# A minibinder for a clostridial AbrB-family regulator

The starting design is an 80-residue minibinder that lays a helix and the edge of its sheet against its target, an AbrB-family transcriptional regulator from Clostridia.

Target sequence, possibly a single domain: MAQKKIFTPQMGPKGQMTLPKEIRTALEIEEGDRVLLRIEGDGKVVLEKAIIIPASKKDGFGEAAET

Starting binder: SPYRIKVKTKKPTDEPYDIARIANRAIRILRRDYGVKAKEIVIRIKTKSGKVFSVIFQGGYFIVVPNGTFKNPDVEVEVQ

This is the structural model for those sequences.
Amino acid sequence: MAQKKIFTPQMGPKGQMTLPKEIRTALEIEEGDRVLLRIEGDGKVVLEKAIIIPASKKDGFGEAAET
Amino acid sequence: SPYRIKVKTKKPTDEPYDIARIANRAIRILRRDYGVKAKEIVIRIKTKSGKVFSVIFQGGYFIVVPNGTFKNPDVEVEVQ
């Protein structure tokens, strides 16, 4: 059964738009959170919540970070 | 086919920093055991709870995506 709720936010200057609150709630996104945007081979865009972690030696990632 | 790696952890956890540490261990294993030195690696991690994470190692960062699944990961990790 397909989701029937549709959102049509307006794109503003420089690609700005407001991500609808109901979408933010469904993805568990709050102010200050990061997202991943990915273009798929069929031209569709996927938006997902993302946590971005620096691969630094002081965080215990030294061996991987040296690639 | 992706590389398949098993990683043991002391306690089960789904916290993003711990997921990044598992990804780091997987990268270390790739280098040590398979000679793989890729600059960009897509890792799928299945934790003890059965939850699946996608981690992209790229540009000096781990991008941890909860509930996200890439279709063609480079590495599949099973946490034990």

The binder's fourth strand pairs with a target strand, its Phe62 and Val64 making backbone hydrogen bonds with target Ile53 and Ile51. The binder's helix covers those isoleucines and target Phe61, while a loop after the strand reaches target Leu36 and Arg38. All structures and effects on binding here are computed, not measured. Each design makes one replacement in the template, meaning the best design so far.

## The loops facing the target's sheet

The first design changes binder threonine 69 to serine. The threonine only grazes target Arg38 and Glu48. The replacement is predicted to be neutral, so the template stays. Serine forms a hydrogen bond with Glu48, which may be worth little where water can do the same job.

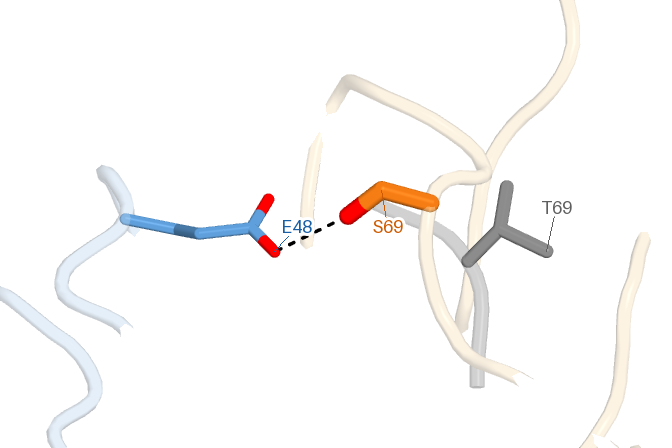
Threonine 69 to serine near target Glu48, with the old side chain gray, the new one orange and target residues blue. Dashes in these pictures mark polar contacts in a single prediction; some don't hold up in repeat predictions, and the text doesn't count them.

Next door, phenylalanine 70 to leucine replaces a ring that rests on target Leu36 and Arg38. This is predicted to be beneficial, and the design becomes the template. Leu70 touches only Leu36, which binder Ile56 now meets too, although binder Arg28 loses its salt bridge to target Glu63. The smaller side chain probably lets these hydrophobic residues nest more closely.

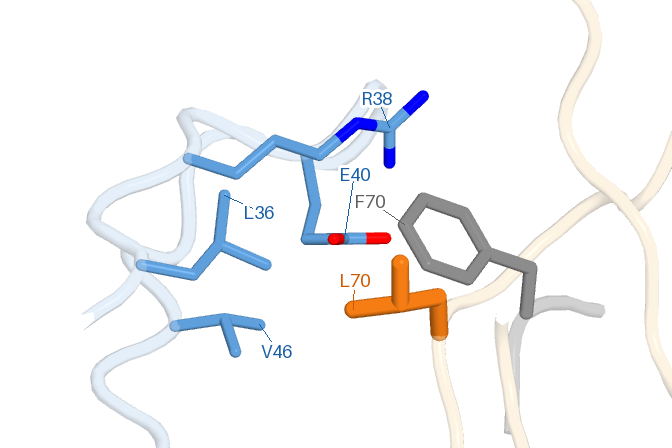
Phenylalanine 70 to leucine, with target Leu36, Arg38, Glu40 and Val46.

Leucine 70 to arginine puts a charge where the binder meets target Leu36. The predicted effect is harmful. Arg70 lies against target Arg38 instead, and binder Ile56 also leaves Leu36. A hydrophobic contact has likely been traded for repulsion between positive charges.

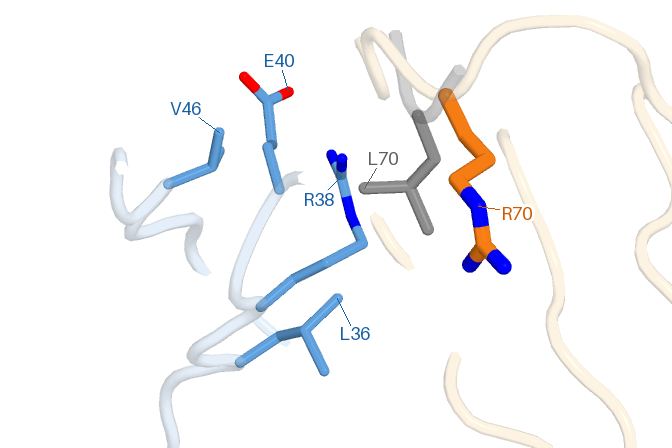
Leucine 70 to arginine beside target Leu36 and Arg38.

Leucine 70 to methionine offers target Leu36 a longer, unbranched hydrophobic partner. It is predicted to be deleterious. Methionine settles on target Arg38 rather than Leu36, suggesting that shape matters as well as hydrophobicity.

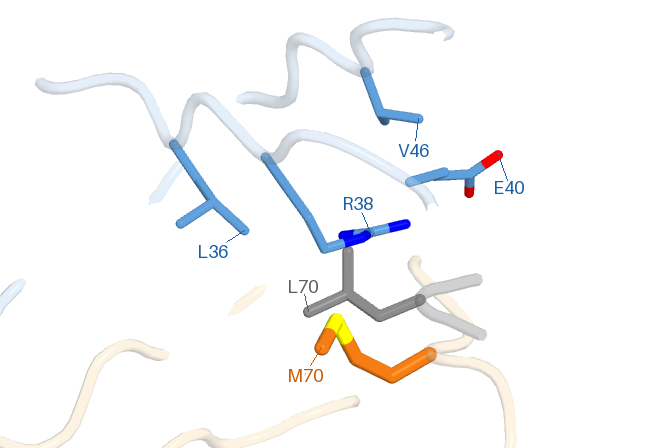
Leucine 70 to methionine beside target Leu36 and Arg38.

In another binder loop, glutamate 40 to aspartate shortens a side chain that forms a salt bridge with target Arg38. This replacement is predicted to be harmful. Aspartate keeps the charge but finds no lasting partner, presumably for lack of reach, and binder Leu70 comes away from target Leu36.

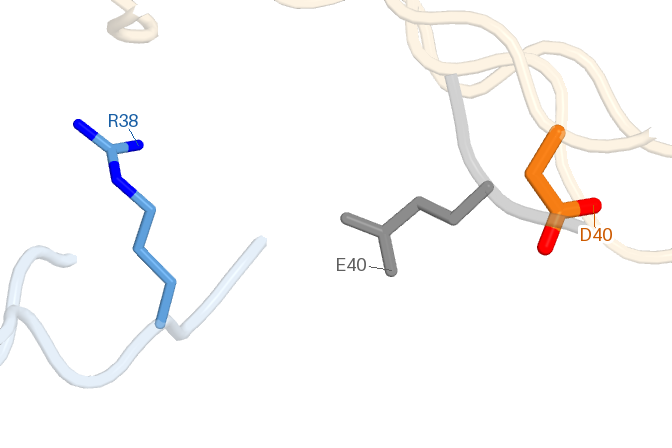
Binder glutamate 40 to aspartate opposite target Arg38.

## The paired strand and its flanks

Valine 65 to alanine trims a binder strand residue that leans on target Glu48. The change is predicted to be deleterious. Alanine still touches Glu48, and binder Thr69 gains a hydrogen bond to it, so the contacts do not explain the result. Valine's greater preference for strands may matter.

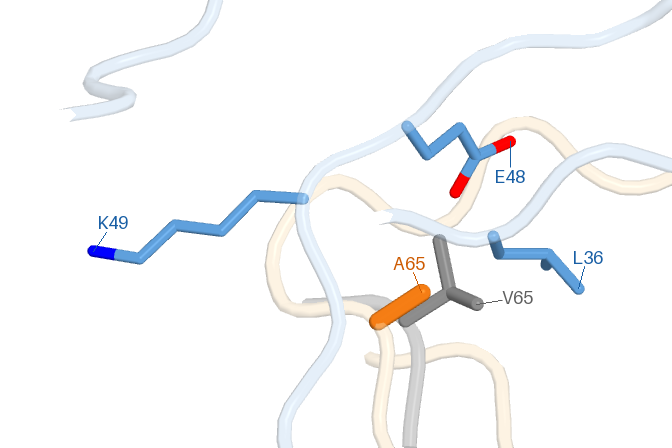
Valine 65 to alanine, with target Leu36, Glu48 and Lys49.

On the binder's helix, proline 16 to tryptophan enlarges a residue that sits against target Ile51. This is predicted to be strongly deleterious. Tryptophan also touches Ile51, but binder Pro66 no longer does. The bulky ring may crowd a spot where helix and loop converge on the same target side chain.

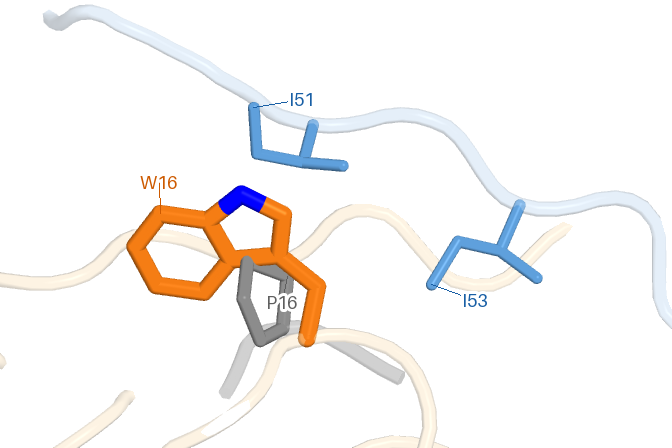
Proline 16 to tryptophan near target Ile51 and Ile53.

Back in the loop, leucine 70 to valine shortens the branched side chain touching target Leu36. The prediction is that this is harmful. Valine merely brushes target Arg38, and binder Ile56 loses Leu36 as well, though binder Thr69 engages target Glu48. Valine seems too short to hold the hydrophobic cluster together.

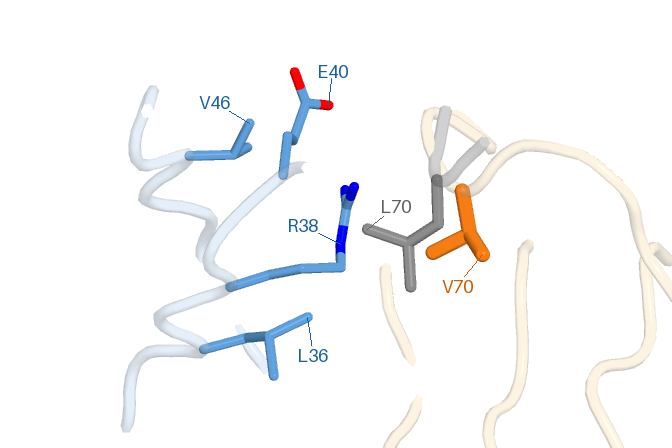
Leucine 70 to valine beside target Leu36 and Arg38.

Leucine 70 to serine makes that same partner of target Leu36 small and polar. It is predicted to be deleterious, and the template keeps leucine. Serine has no stable contact with the target, consistent with a need for nonpolar bulk that reaches Leu36.

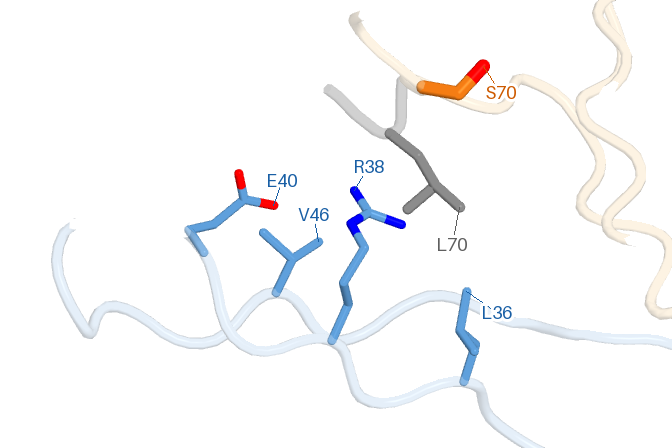
Leucine 70 to serine beside target Leu36 and Arg38.

## Along the target's C-terminal stretch

Arginine 31 to asparagine alters a binder helix residue that, in the current template, lies against target Thr67. The replacement is predicted to be harmless, but with no advantage it is not kept. Asparagine scarcely reaches Thr67, while binder Asn24 gains a hydrogen bond to the backbone of target Phe61. The peripheral Thr67 contact probably contributes little.

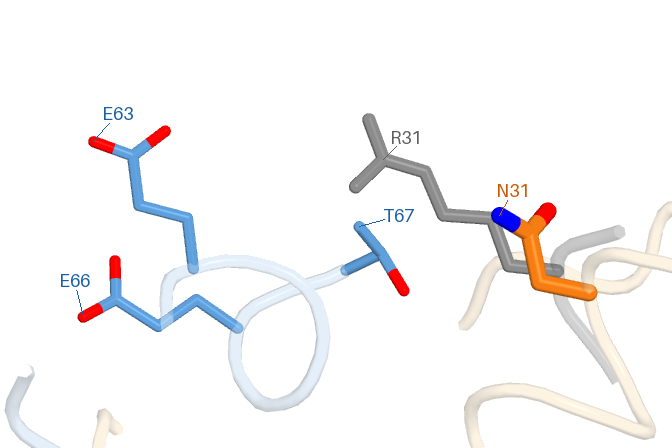
Arginine 31 to asparagine, with target Glu63, Glu66 and Thr67.

Phenylalanine 62 to tyrosine adds a hydroxyl to a binder residue whose ring meets target Ala55 and Phe61 and whose backbone pairs with target Ile53. Its predicted effect is neutral, and phenylalanine stays. Tyrosine preserves all these contacts, so the hydroxyl appears to fit without adding anything.

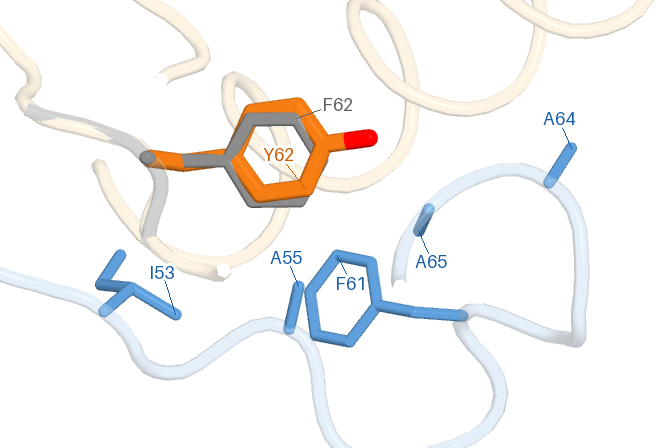
Phenylalanine 62 to tyrosine among target Ile53, Ala55 and Phe61.

Proline 16 to alanine swaps the binder's small ring against target Ile51 for a methyl group. This is predicted to be harmful. Alanine retains Ile51, and some contacts even appear elsewhere, so there is no clear explanation at the interface. Since both a larger and a smaller residue fare worse, proline's compact shape or rigid backbone may be what counts.

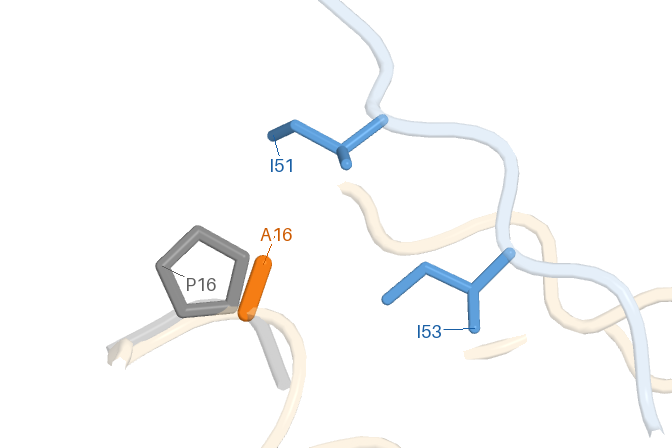
Proline 16 to alanine near target Ile51 and Ile53.

Proline 66 to threonine changes the binder loop residue that also rests on target Ile51. The replacement is predicted to be neutral and is not carried forward. Threonine holds Ile51 and adds a backbone hydrogen bond with target Lys49. Binder Arg28 regains target Glu63, and binder Asn67 bonds to the backbone of target Leu27. A more flexible loop may offset these gains.

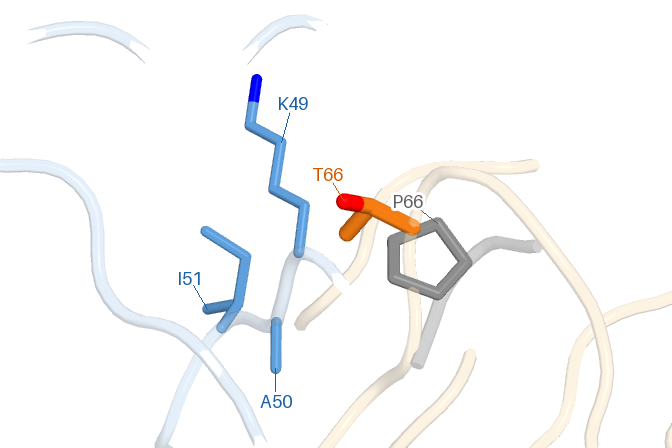
Proline 66 to threonine along target Lys49, Ala50 and Ile51.

Alanine 20 to phenylalanine introduces a ring where the binder's helix meets target Ile53 and Phe61. The predicted outcome is neutral, leaving the template unchanged. The ring touches target Ile53, Lys57 and Asp59, and binder Tyr17 and Arg21 also engage the loop holding the latter two. Target Phe61, however, loses contact with binder positions 20, 24 and 62, so gains and losses apparently cancel.

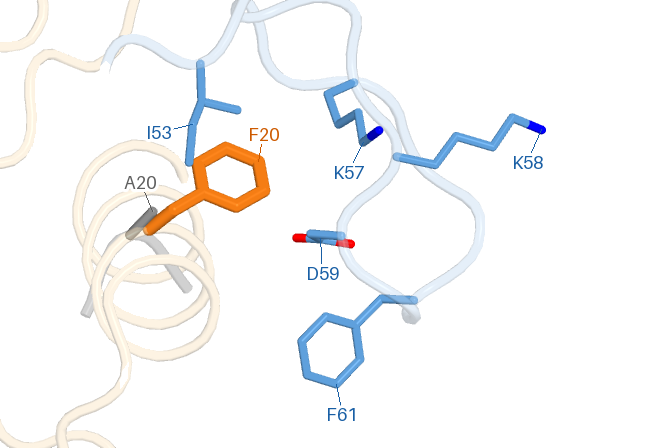
Alanine 20 to phenylalanine, with target Ile53, Lys57, Asp59 and Phe61.

## Around target Glu48 and Arg38

Asparagine 67 to arginine lengthens a binder loop residue that only skims target Glu48. It is predicted to be helpful, and this design becomes the template. Arg67 forms a salt bridge with Glu48, lies along target Leu27 and Glu28, and hydrogen-bonds to the backbone of target Ala26. Binder Thr69 also bonds to Glu48, and binder Ile56 reaches target Arg38. A long, positive side chain plausibly suits this acidic spot between the target's sheet and the end of a helix.

The salt bridge from binder Lys71 to target Asp42 disappears here, as it does in most of the designs that fare worse, so its loss alone is a weak explanation for their outcomes.

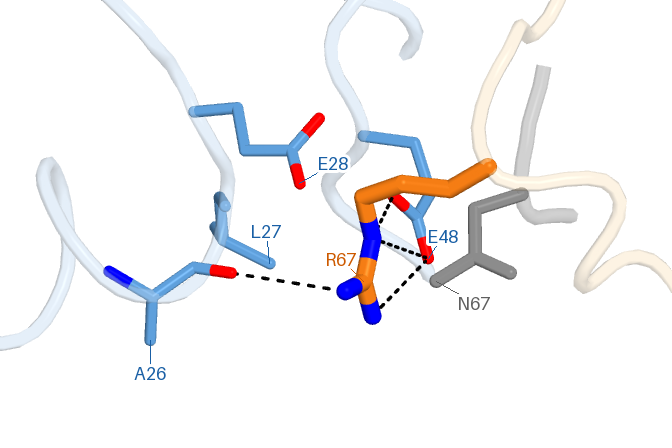
Asparagine 67 to arginine among target Ala26, Leu27, Glu28 and Glu48.

On the binder's third strand, isoleucine 56 to glutamate places a charge on a residue touching target Leu36 and Arg38. This is predicted to be deleterious, so isoleucine stays. Glu56 forms a salt bridge with Arg38 but gives up Leu36, while binder Glu40 loses its own bridge to Arg38 and binder Arg67 leaves target Glu28. The new ion pair seems merely to displace an existing one, at the cost of hydrophobic contact.

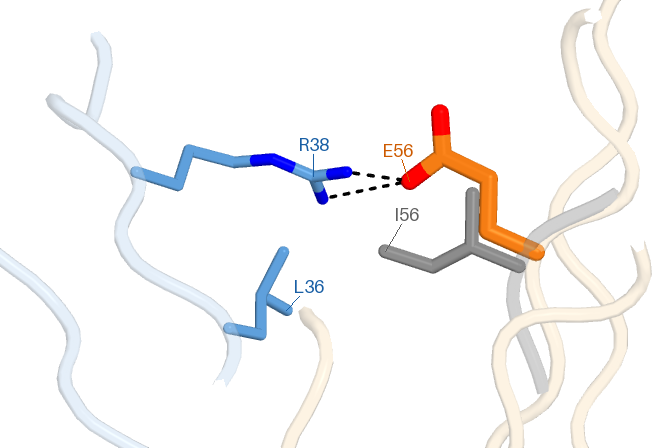
Isoleucine 56 to glutamate opposite target Leu36 and Arg38.

## The whole interface

The best design carries phenylalanine 70 to leucine and asparagine 67 to arginine. Together they are predicted to be strongly beneficial relative to the start, and the interface is modelled with confidence.

Final binder: SPYRIKVKTKKPTDEPYDIARIANRAIRILRRDYGVKAKEIVIRIKTKSGKVFSVIFQGGYFIVVPRGTLKNPDVEVEVQ

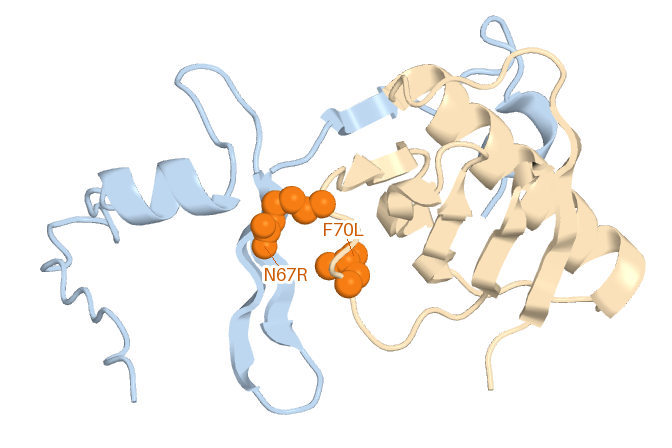
The final complex, with the target pale blue, the binder pale orange and the changed side chains, Leu70 and Arg67, as orange spheres.

The predictions favor a binder that pairs its strand with the target's backbone from Ile51 to Ala55 and covers the nearby hydrophobic side chains. Among the residues tried, that means proline at binder position 16, valine at 65 and either phenylalanine or tyrosine at 62. Target Leu36 is best served by binder Leu70 and Ile56. Charges are favored on side chains long enough to reach their partners, with binder Glu40 meeting target Arg38 and binder Arg67 meeting target Glu48.

The predictions disfavor bulk at binder position 16 most of all, along with shortening at 40, 65 or 70, methionine or arginine at 70, and glutamate at 56. Binder positions 20, 31, 66 and 69 tolerate the replacements tried, but new contacts there bring no expected gain in binding.